Antibody recognition of a DUF4352 domain-containing protein

The surface covered by this antibody Fv belonged to a DUF4352 domain-containing protein from a Sphingobacteriaceae bacterium. It was built from strands and loops, with aromatic and aliphatic side chains exposed among polar and charged ones.

Target sequence: MIPDSVTFSNHKVVLSIKNIKAKDVFNQPENDTSIEITYNLEVTNNDTINGKYIFINPKNFRLVLDNHHKLTHAFYNASGADPQSTTTSVGNIFNLPAKTKPVALDLFFADSVARVKINFK

Starting antibody: VH: QVQLVQSGAEVKKPGSSVKVSCKSSGGFFRYSYISWVRQAPGQGLDWMGGIIPALKAPAYAQKFQGRVTISADIFSNTAYMELNSLTSEDTAVYFCAREWRNFGGGPKAVWGQGTTVTVSS VL: QSALTQPPAVSGTPGQRVTISCSGSDSKLEYYPMNWYQQFPGTAPKLLIYSEEKDPSVVPDRFSGSKSGTSASLAISGLQSEDEAEYYCAAFDPFTGATVFGGGTQLTVL

Modelled complex:
């Protein structure tokens, strides 16, 4: 079972993928088409009020395709949250070959990995 | 080889506006971070703002908020910076810079040649 | 006011190793990429170091960057006369998209 959010660090960190969208794009000067996936990353820090800021670097996140290939981001931003807070960041983008479909996203934090199912519509 | 070519030098009167263009060669323009940085004579680098063309979400330095508009045209691979209400303190060389991470790889950057804007009465 | 402090000048002789410091006081800088740029007179800046990484196809191996907490350091080993330039550190705020430049450091090769 692949959930729509994941936890790390004894539930102190919750990562959720929000507002995932896909569109076809025309690439110049490559003169081809591809699929652009954008998503928002929601980060919840459940540490106590005196706890530490949680920093999330999505560099190592991987988009899993229906052909079993894994892609790195076309663009990403770092994100994070203060204790007892939730933040949502934008600006995370994958660029996929035409006629491929994303099926999951592998999320990384503190040397751990967890998989989130991707559902459009 | 990515190159950035900026529009030519401008002489402006106080109170007017200037719009500088920055045309990029090469692919992946839509996934790059495009920054505008100015340098007054004999001074350091002063970040004005930036944009990610795919997201059309500009960010501005506080000191320029309300006076600067940054945009990008993905079809022409061109970024723009417009600065309004010019004073003599805006006399500087204006640079655009394109930074990208090669789809999660190592960092890459290129800077335009600079556009000299002179504000005099 | 800039949040990043650099020494205004540093000097060295050919073959030496020199370092340029960059320090900030905002604790969130611990998580921000801190970058280094090289600028020759009359030219545009060039990216040397992004966080602690470089593009080896355009940046010589003798340039390296390090970061500790809210401070960063650029090291240049085997100093050469062509390294004489202005060097800027910068921090990128990933939450606002803002960049802050340090005041710059003039490197003189004696």
């Amino acid at each position: 079972m692949i959930p729509d959010s994941v936890t790390f660090s004894n539930h102190k960190v919750v990562l959720s993928i929000k507002n995932i969208k896909a569109k076809d794009v025309f690439n110049q000067p490559e003169n081809d088409t591809s699929i652009e996936i954008t998503y928002n990353l929601e980060v919840t820090n459940n540490d106590t009020i005196n706890g530490k800021y949680i920093f999330i670097n999505p560099k190592n996140f991987r988009l899993v395709l229906d052909n079993h290939h894994k892609l790195t981001h076309a663009f990403y931003n770092a994100s994070g949250a203060d204790p007892q807070s939730t933040t949502t960041s934008v600006g995370n983008i994958f660029n996929l070959p035409a006629k491929t479909k994303p099926v999951a996203l592998d999320l990384f934090f503190a040397d751990s990995v967890a998989r989130v199912k991707i559902n459009f519509k | 080889q990515v190159q950035l070519v900026q529009s030519g030098a401008e002489v402006k009167k106080p109170g007017s506006s200037v719009k500088v263009s920055c045309k990029s060669s090469g692919g992946f323009f839509r996934y790059s971070y495009i920054s505008w940085v100015r340098q007054a004579p004999g001074q350091g680098l002063d970040w004005m703002g930036g944009i990610i063309p795919a997201l059309k979400a500009p960010a501005y330095a506080q000191k320029f908020q309300g006076r600067v508009t940054i945009s990008a045209d993905i079809f022409s691979n061109t970024a723009y910076m417009e600065l309004n209400s010019l004073t003599s303190e805006d006399t500087a060389v204006y640079f655009c810079a394109r930074e990208w991470r090669n789809f999660g790889g190592g960092p890459k950057a290129v800077w335009g040649q600079g556009t000299t804007v002179t504000v005099s009465s | 006011q800039s949040a990043l402090t650099q020494p205004p000048a540093v000097s060295g002789t050919p073959g030496q190793r020199v370092t340029i410091s960059c320090s900030g006081s905002d604790s969130k800088l611990e998580y921000y990429p801190m970058n280094w740029y090289q600028q020759f007179p009359g030219t545009a800046p060039k990216l040397l170091i992004y966080s602690e990484e470089k593009d080896p196809s355009v940046v010589p191996d003798r340039f390296s960057g390090s970061k500790s907490g809210t401070s960063a350091s650029l090291a240049i080993s085997g100093l050469q006369s062509e390294d004489e330039a202005e060097y800027y550190c910068a921090a990128f705020d990933p939450f606002t998209g803002a960049t802050v430049f340090g005041g710059g450091t003039q490197l003189t090769v004696l």

All structures and binding outcomes described here were predicted by computation rather than measured. Numbering is sequential along each chain, and antibody residues are marked heavy or light.

At the outset, the heavy chain covered target Glu36, Ile93 and Asn95 on the strands and the loop around target Phe75. The light chain lay over target Tyr53, Phe55 and Ala78 to Gly80. Each trial applied several swaps to the parent, the best design up to that point.

1. Heavy F28N/A57L/G105P was expected to enhance affinity. Heavy Asn28 gave up a marginal contact with target Gln28, heavy Leu57 just reached target Val90, and heavy Pro105 made no lasting contact. Elsewhere, heavy Tyr33 and Arg101 settled against target Phe75, and the arginine hydrogen-bonded to target Asn77, although light Glu53 lost its salt bridge to target Lys59. The benefit may have been indirect, through loop shape. This variant became the parent.

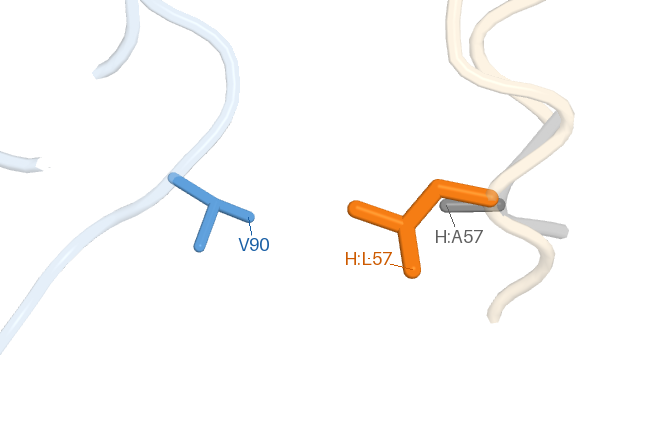
Heavy A57L beside target Val90, with the old side chain gray, the new one orange and the target blue. Each close-up shows one of several predicted models, with close polar atoms joined by dashes; the text follows the consensus of the predictions, so the two can differ.

2. With heavy Y31F/I52L/R101Y, the modelled interaction became much weaker. Heavy Phe31 in CDR-H1 kept the tyrosine's packing but, lacking the hydroxyl, lost its hydrogen bonds to target Glu36 and Asn95. Heavy Tyr101 in CDR-H3 lost the arginine's hold on target Phe75, Tyr76 and Asn77, while heavy Leu52 still met Phe75. Either loss could have been responsible.

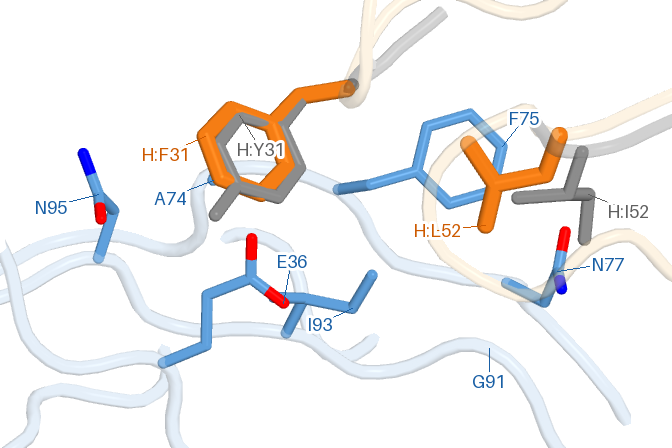
Heavy Y31F/I52L with target Glu36, Phe75, Ile93 and Asn95.

3. Heavy R30N/R101Y with light Y31I sharply reduced predicted affinity. In the parent, heavy Arg30 formed a salt bridge with target Glu36, heavy Arg101 held target Phe75 to Asn77, and light Tyr31 rested on target Tyr53 and Phe55. The variant could not be placed reliably, so its contacts offered no explanation.

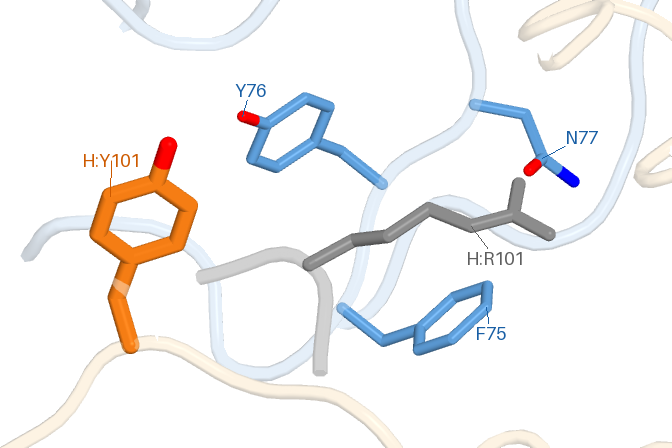
Heavy R101Y, overlaid on the parent's pose, with target Phe75, Tyr76 and Asn77.

4. Heavy I52L/F103E strengthened the modelled interaction. Heavy Phe103 in CDR-H3 had lain against target Lys59 and Thr72; the glutamate instead formed a salt bridge with target Arg62. Heavy Leu52 preserved the contact with target Phe75. An acid plausibly suited this basic patch, though neither swap was tested alone. Both passed into the new parent.

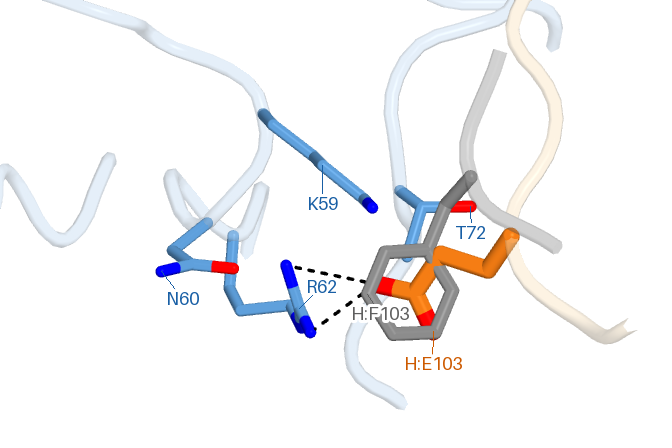
Heavy F103E among target Lys59, Asn60, Arg62 and Thr72.

5. Heavy Y33W/L52K with light P94Y was expected to reduce affinity. Both new heavy residues still met target Phe75, and the lysine hydrogen-bonded to the backbone of target Val90, perhaps at the cost of partly burying a charge. Light Tyr94 stayed against target Ala78 but lost the proline's backbone hydrogen bond there and its packing with target Phe55.

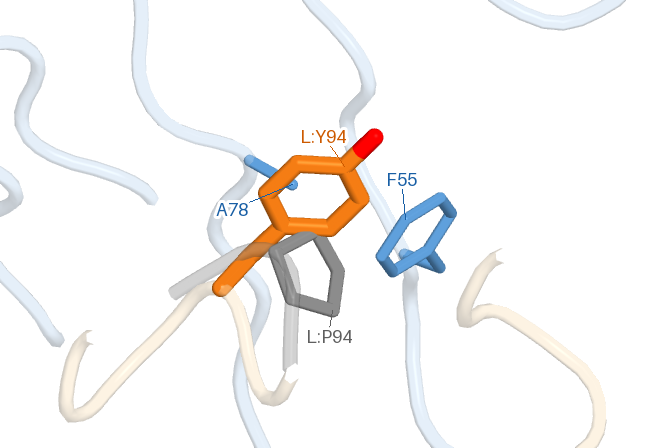
Light P94Y with target Phe55 and Ala78.

6. Heavy N102G with light Y31F/F92Y left predicted affinity about the same, and the parent was kept. Light Phe31 covered target Tyr53 and Phe55 as the tyrosine had, suggesting that the ring sufficed. Heavy Gly102 shed faint contacts with target His73 and Ala74, and light Tyr92 grazed target Asn77. Heavy Arg101 released target Tyr76 without evident net cost.

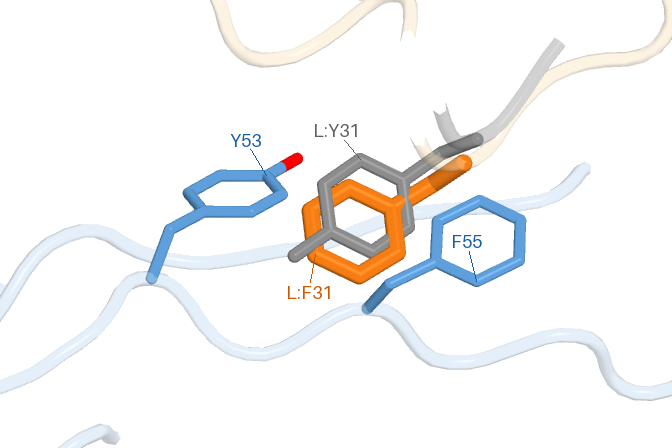
Light Y31F against target Tyr53 and Phe55.

7. After heavy Y33M/G106E with light F92Y, the modelled interaction was essentially unchanged. Heavy Met33 only brushed target Phe75, where the tyrosine had packed, so that ring appeared dispensable. Heavy position 106 and light position 92 had no steady target partner before or after.

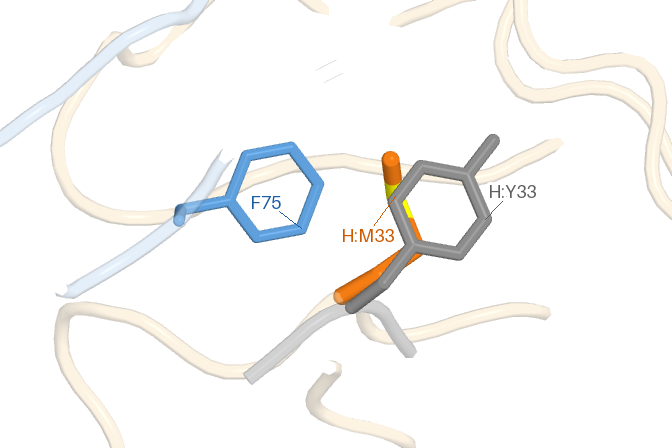
Heavy Y33M beside target Phe75.

8. Heavy K56D/N102G with light Y31F made little difference to expected affinity. The charge reversal at heavy position 56 in CDR-H2 lay out of contact with the target. Heavy Gly102 still skimmed target His73 and Ala74, and light Phe31 kept both aromatic partners.

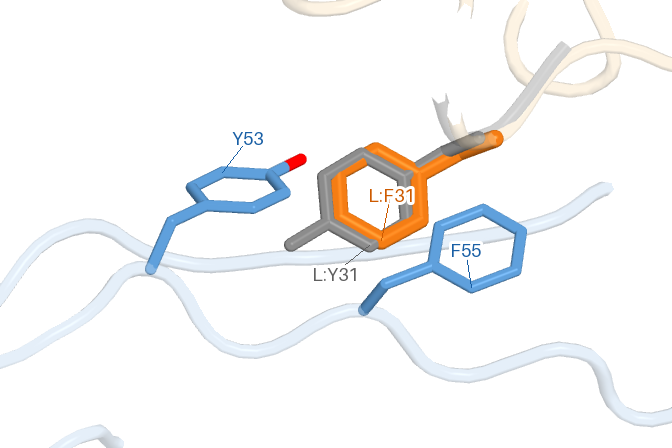
Light Y31F with target Tyr53 and Phe55.

9. Heavy Y33V/A54Y/L55Y greatly weakened the modelled interaction. Heavy Tyr54, replacing an alanine at the fringe of contact, hydrogen-bonded to target Lys23 and Glu36 and pressed against target Thr38 and Ile93. Heavy Arg30, however, lost its salt bridge to target Glu36, possibly displaced by the ring. Heavy Tyr55 lost the leucine's contact with target Ile93, while heavy Val33 retained target Phe75. The added contacts apparently did not repay these losses.

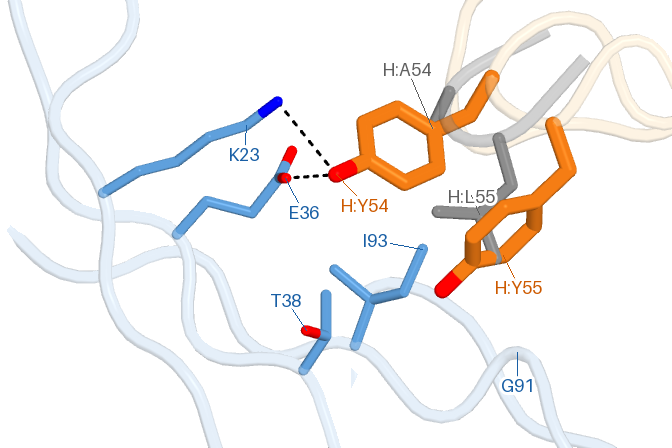
Heavy A54Y/L55Y with target Lys23, Glu36, Thr38, Gly91 and Ile93.

10. Heavy N28S/Y33M/N102G had no clear effect on predicted affinity. Heavy Met33 lay against target Phe75, a flexible nonpolar chain standing in for the ring. Heavy position 28 remained unengaged, and heavy position 102 stayed at the edge of target His73 and Ala74.

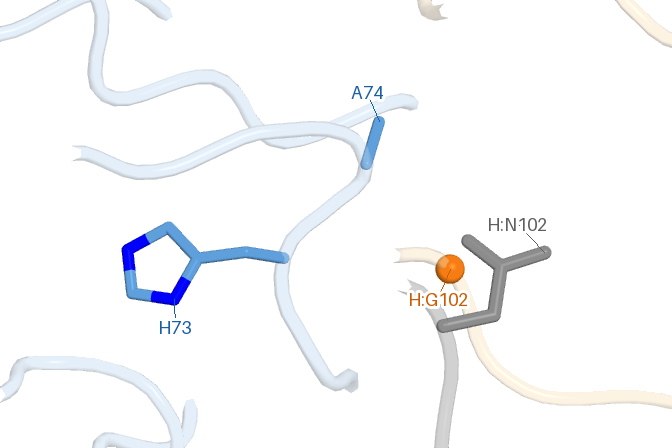
Heavy N102G near target His73 and Ala74.

11. Heavy R30Y/Y31M/L55I was expected to reduce affinity substantially. Heavy Tyr30 exchanged the salt bridge for hydrogen bonds to target Lys23 and Glu36. Heavy Met31 kept target Ala74 and Ile93 but lost the bonds to target Glu36 and Asn95. Heavy Ile55, branched closer to the backbone than leucine, scarcely reached target Gly91 and Ile93. Any of the three could have contributed.

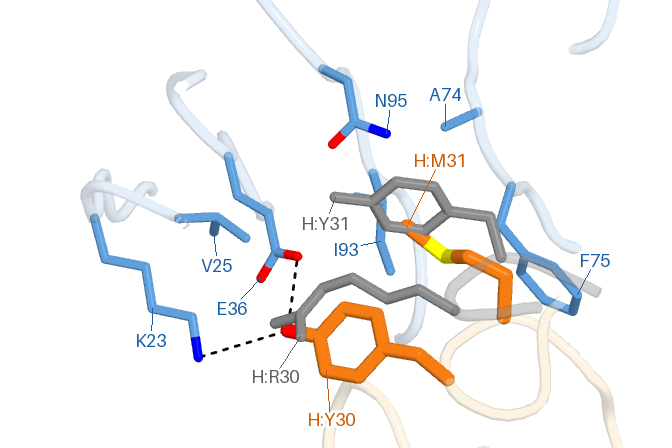
Heavy R30Y/Y31M with target Lys23, Val25, Glu36, Ile93 and Asn95.

12. With heavy N102G and light F92Y, the modelled interaction held steady. Heavy Gly102 lost the asparagine's glancing contacts with target His73 and Ala74, and neither ring at light position 92 engaged the target. Both positions seemed peripheral.

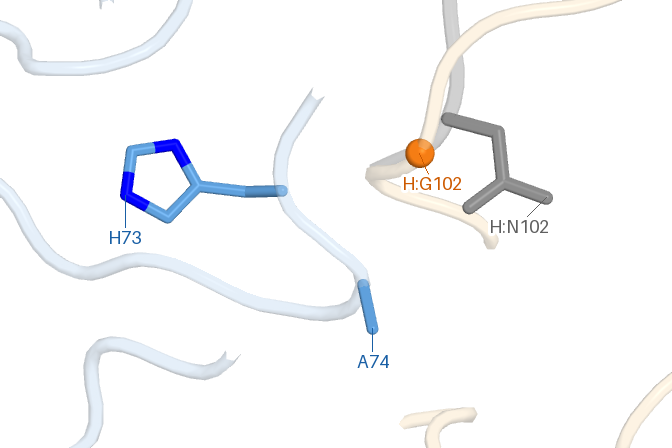
Heavy N102G beside target His73 and Ala74.

13. Heavy L52F with light Y31E/P94S lowered expected affinity markedly. Heavy Phe52 extended its packing from target Phe75 to Gly91 and Ile93. Light Glu31, however, lost target Tyr53, and light Ser94 lost target Phe55 and the backbone bond to target Ala78. Polar side chains probably suited this aromatic patch poorly.

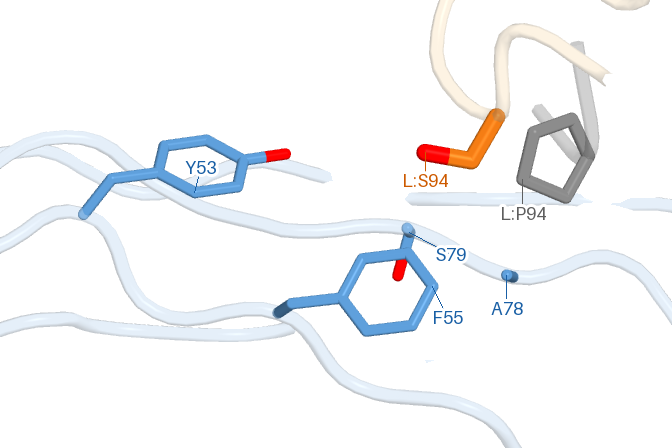
Light P94S with target Tyr53, Phe55, Ala78 and Ser79.

14. Light Y31F/F92Y left the modelled interaction much as it was. Light Phe31 again rested on target Tyr53 and Phe55, and light Tyr92 found no lasting partner. With the heavy chain untouched, this was more direct evidence that the hydroxyl of light Tyr31 contributed little.

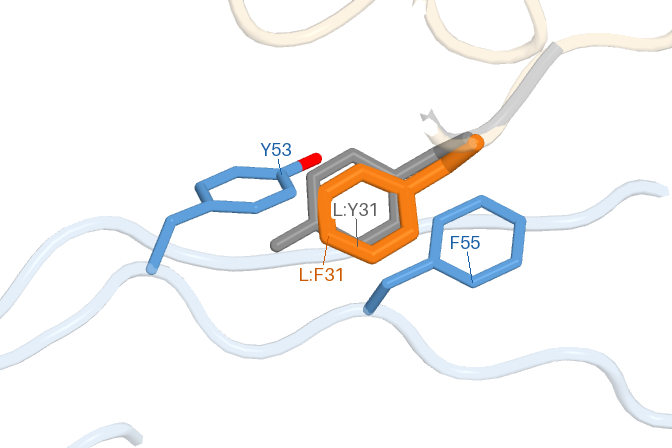
Light Y31F next to target Tyr53 and Phe55.

15. Heavy Y31F/L57Y/N102G brought a large fall in predicted affinity. Heavy Phe31 again kept its packing but lost the hydrogen bonds to target Glu36 and Asn95. Heavy Tyr57 lost only a slight touch on target Val90, and heavy N102G had been tolerated before. Together with trial 2, this implicated the hydroxyl of heavy Tyr31 without isolating it.

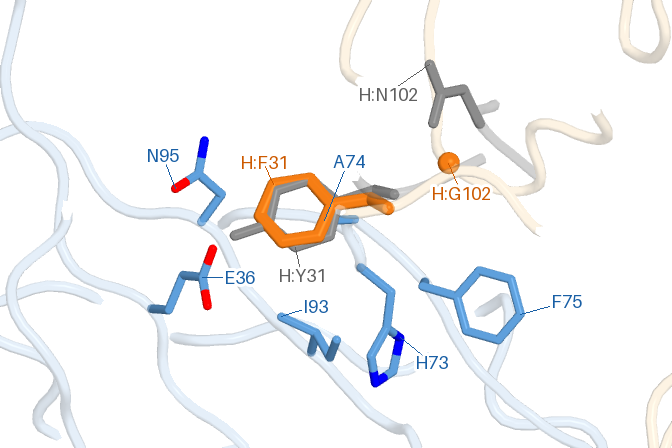
Heavy Y31F/N102G with target Glu36, His73, Ala74, Ile93 and Asn95.

16. Heavy R101K with light Y31F/E53D was roughly neutral for expected affinity. Heavy Lys101 lost the bond to target Asn77 but kept the packing with target Phe75 and Tyr76 and the bond to the latter's backbone. A long, positively charged chain apparently sufficed. The shorter light Asp53 gave up a tenuous contact with target Lys59.

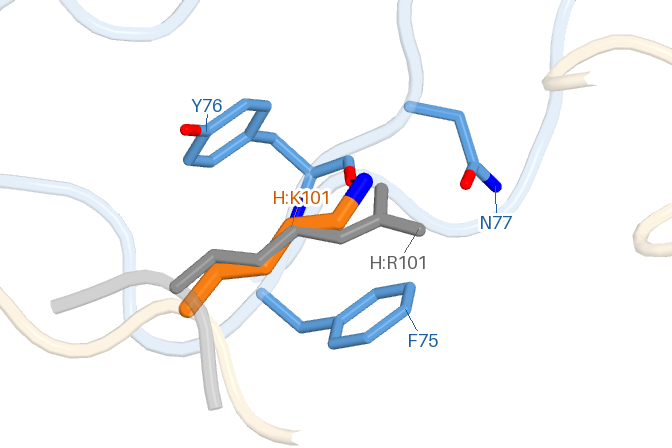
Heavy R101K along target Phe75, Tyr76 and Asn77.

17. Under heavy Y31V/L52Y with light F95V, the modelled interaction grew far weaker. Heavy Val31 met target Ala74 and Phe75 but lost both hydrogen bonds. Light Val95 only grazed target Tyr53 and Gly80, whereas the phenylalanine had spanned target Phe55 and Ala78 to Gly80. Heavy Tyr52 gained a bond to target Asn77, but its bulk may explain why heavy Leu55 left target Gly91 and Ile93.

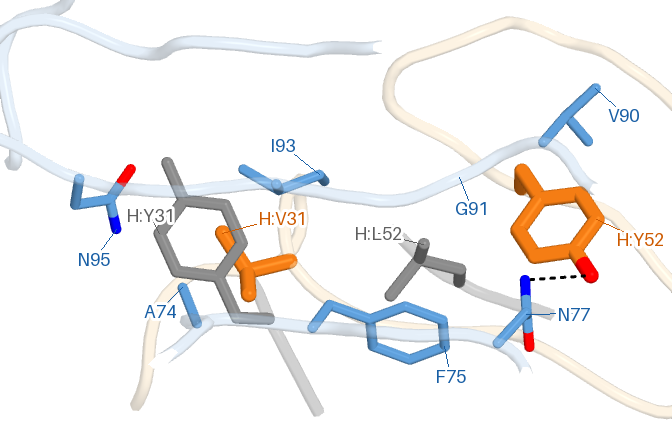
Heavy Y31V/L52Y with target Ala74, Phe75, Asn77, Val90, Gly91 and Asn95.

The best design overall was that of trial 4, which carried heavy F28N/I52L/A57L/F103E/G105P and the original light chain. Its interface was confidently modelled, and its predicted affinity exceeded that of the starting antibody.

Final antibody: VH: QVQLVQSGAEVKKPGSSVKVSCKSSGGNFRYSYISWVRQAPGQGLDWMGGILPALKLPAYAQKFQGRVTISADIFSNTAYMELNSLTSEDTAVYFCAREWRNEGPGPKAVWGQGTTVTVSS VL: QSALTQPPAVSGTPGQRVTISCSGSDSKLEYYPMNWYQQFPGTAPKLLIYSEEKDPSVVPDRFSGSKSGTSASLAISGLQSEDEAEYYCAAFDPFTGATVFGGGTQLTVL

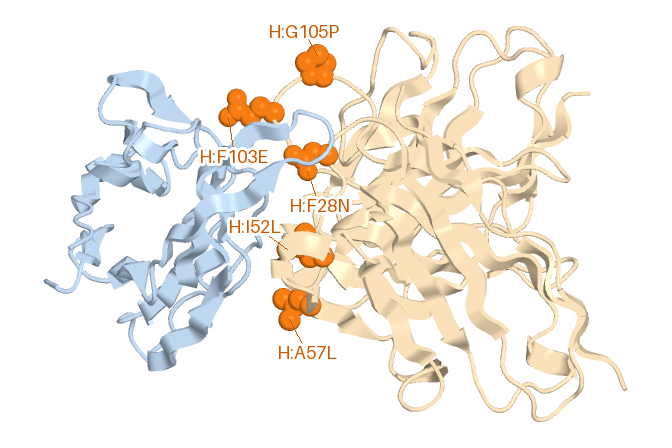
The final complex, with the target pale blue, the antibody pale orange and side chains that differ from the start as orange spheres.

On this target, the predictions favored tyrosine at heavy 31, hydrogen-bonded to target Glu36 and Asn95, supported by heavy Arg30 at target Glu36 and heavy Leu55 at target Ile93. The target loop from Phe75 to Asn77 suited arginine or lysine at heavy 101, leucine at heavy 52, and tyrosine or methionine at heavy 33. Glutamate at heavy 103 complemented target Arg62. The patch around target Tyr53, Phe55 and Ala78 suited an aromatic ring at light 31 together with light Pro94 and Phe95.

The predictions disfavored variants that replaced heavy Tyr31, put tyrosine at heavy 101, brought aromatic rings into heavy 52, 54 or 55, or removed the rings at light 31, 94 or 95. Because swaps always came in groups, these preferences remain inferences, but they suggest that new contacts should not be bought by disturbing this core.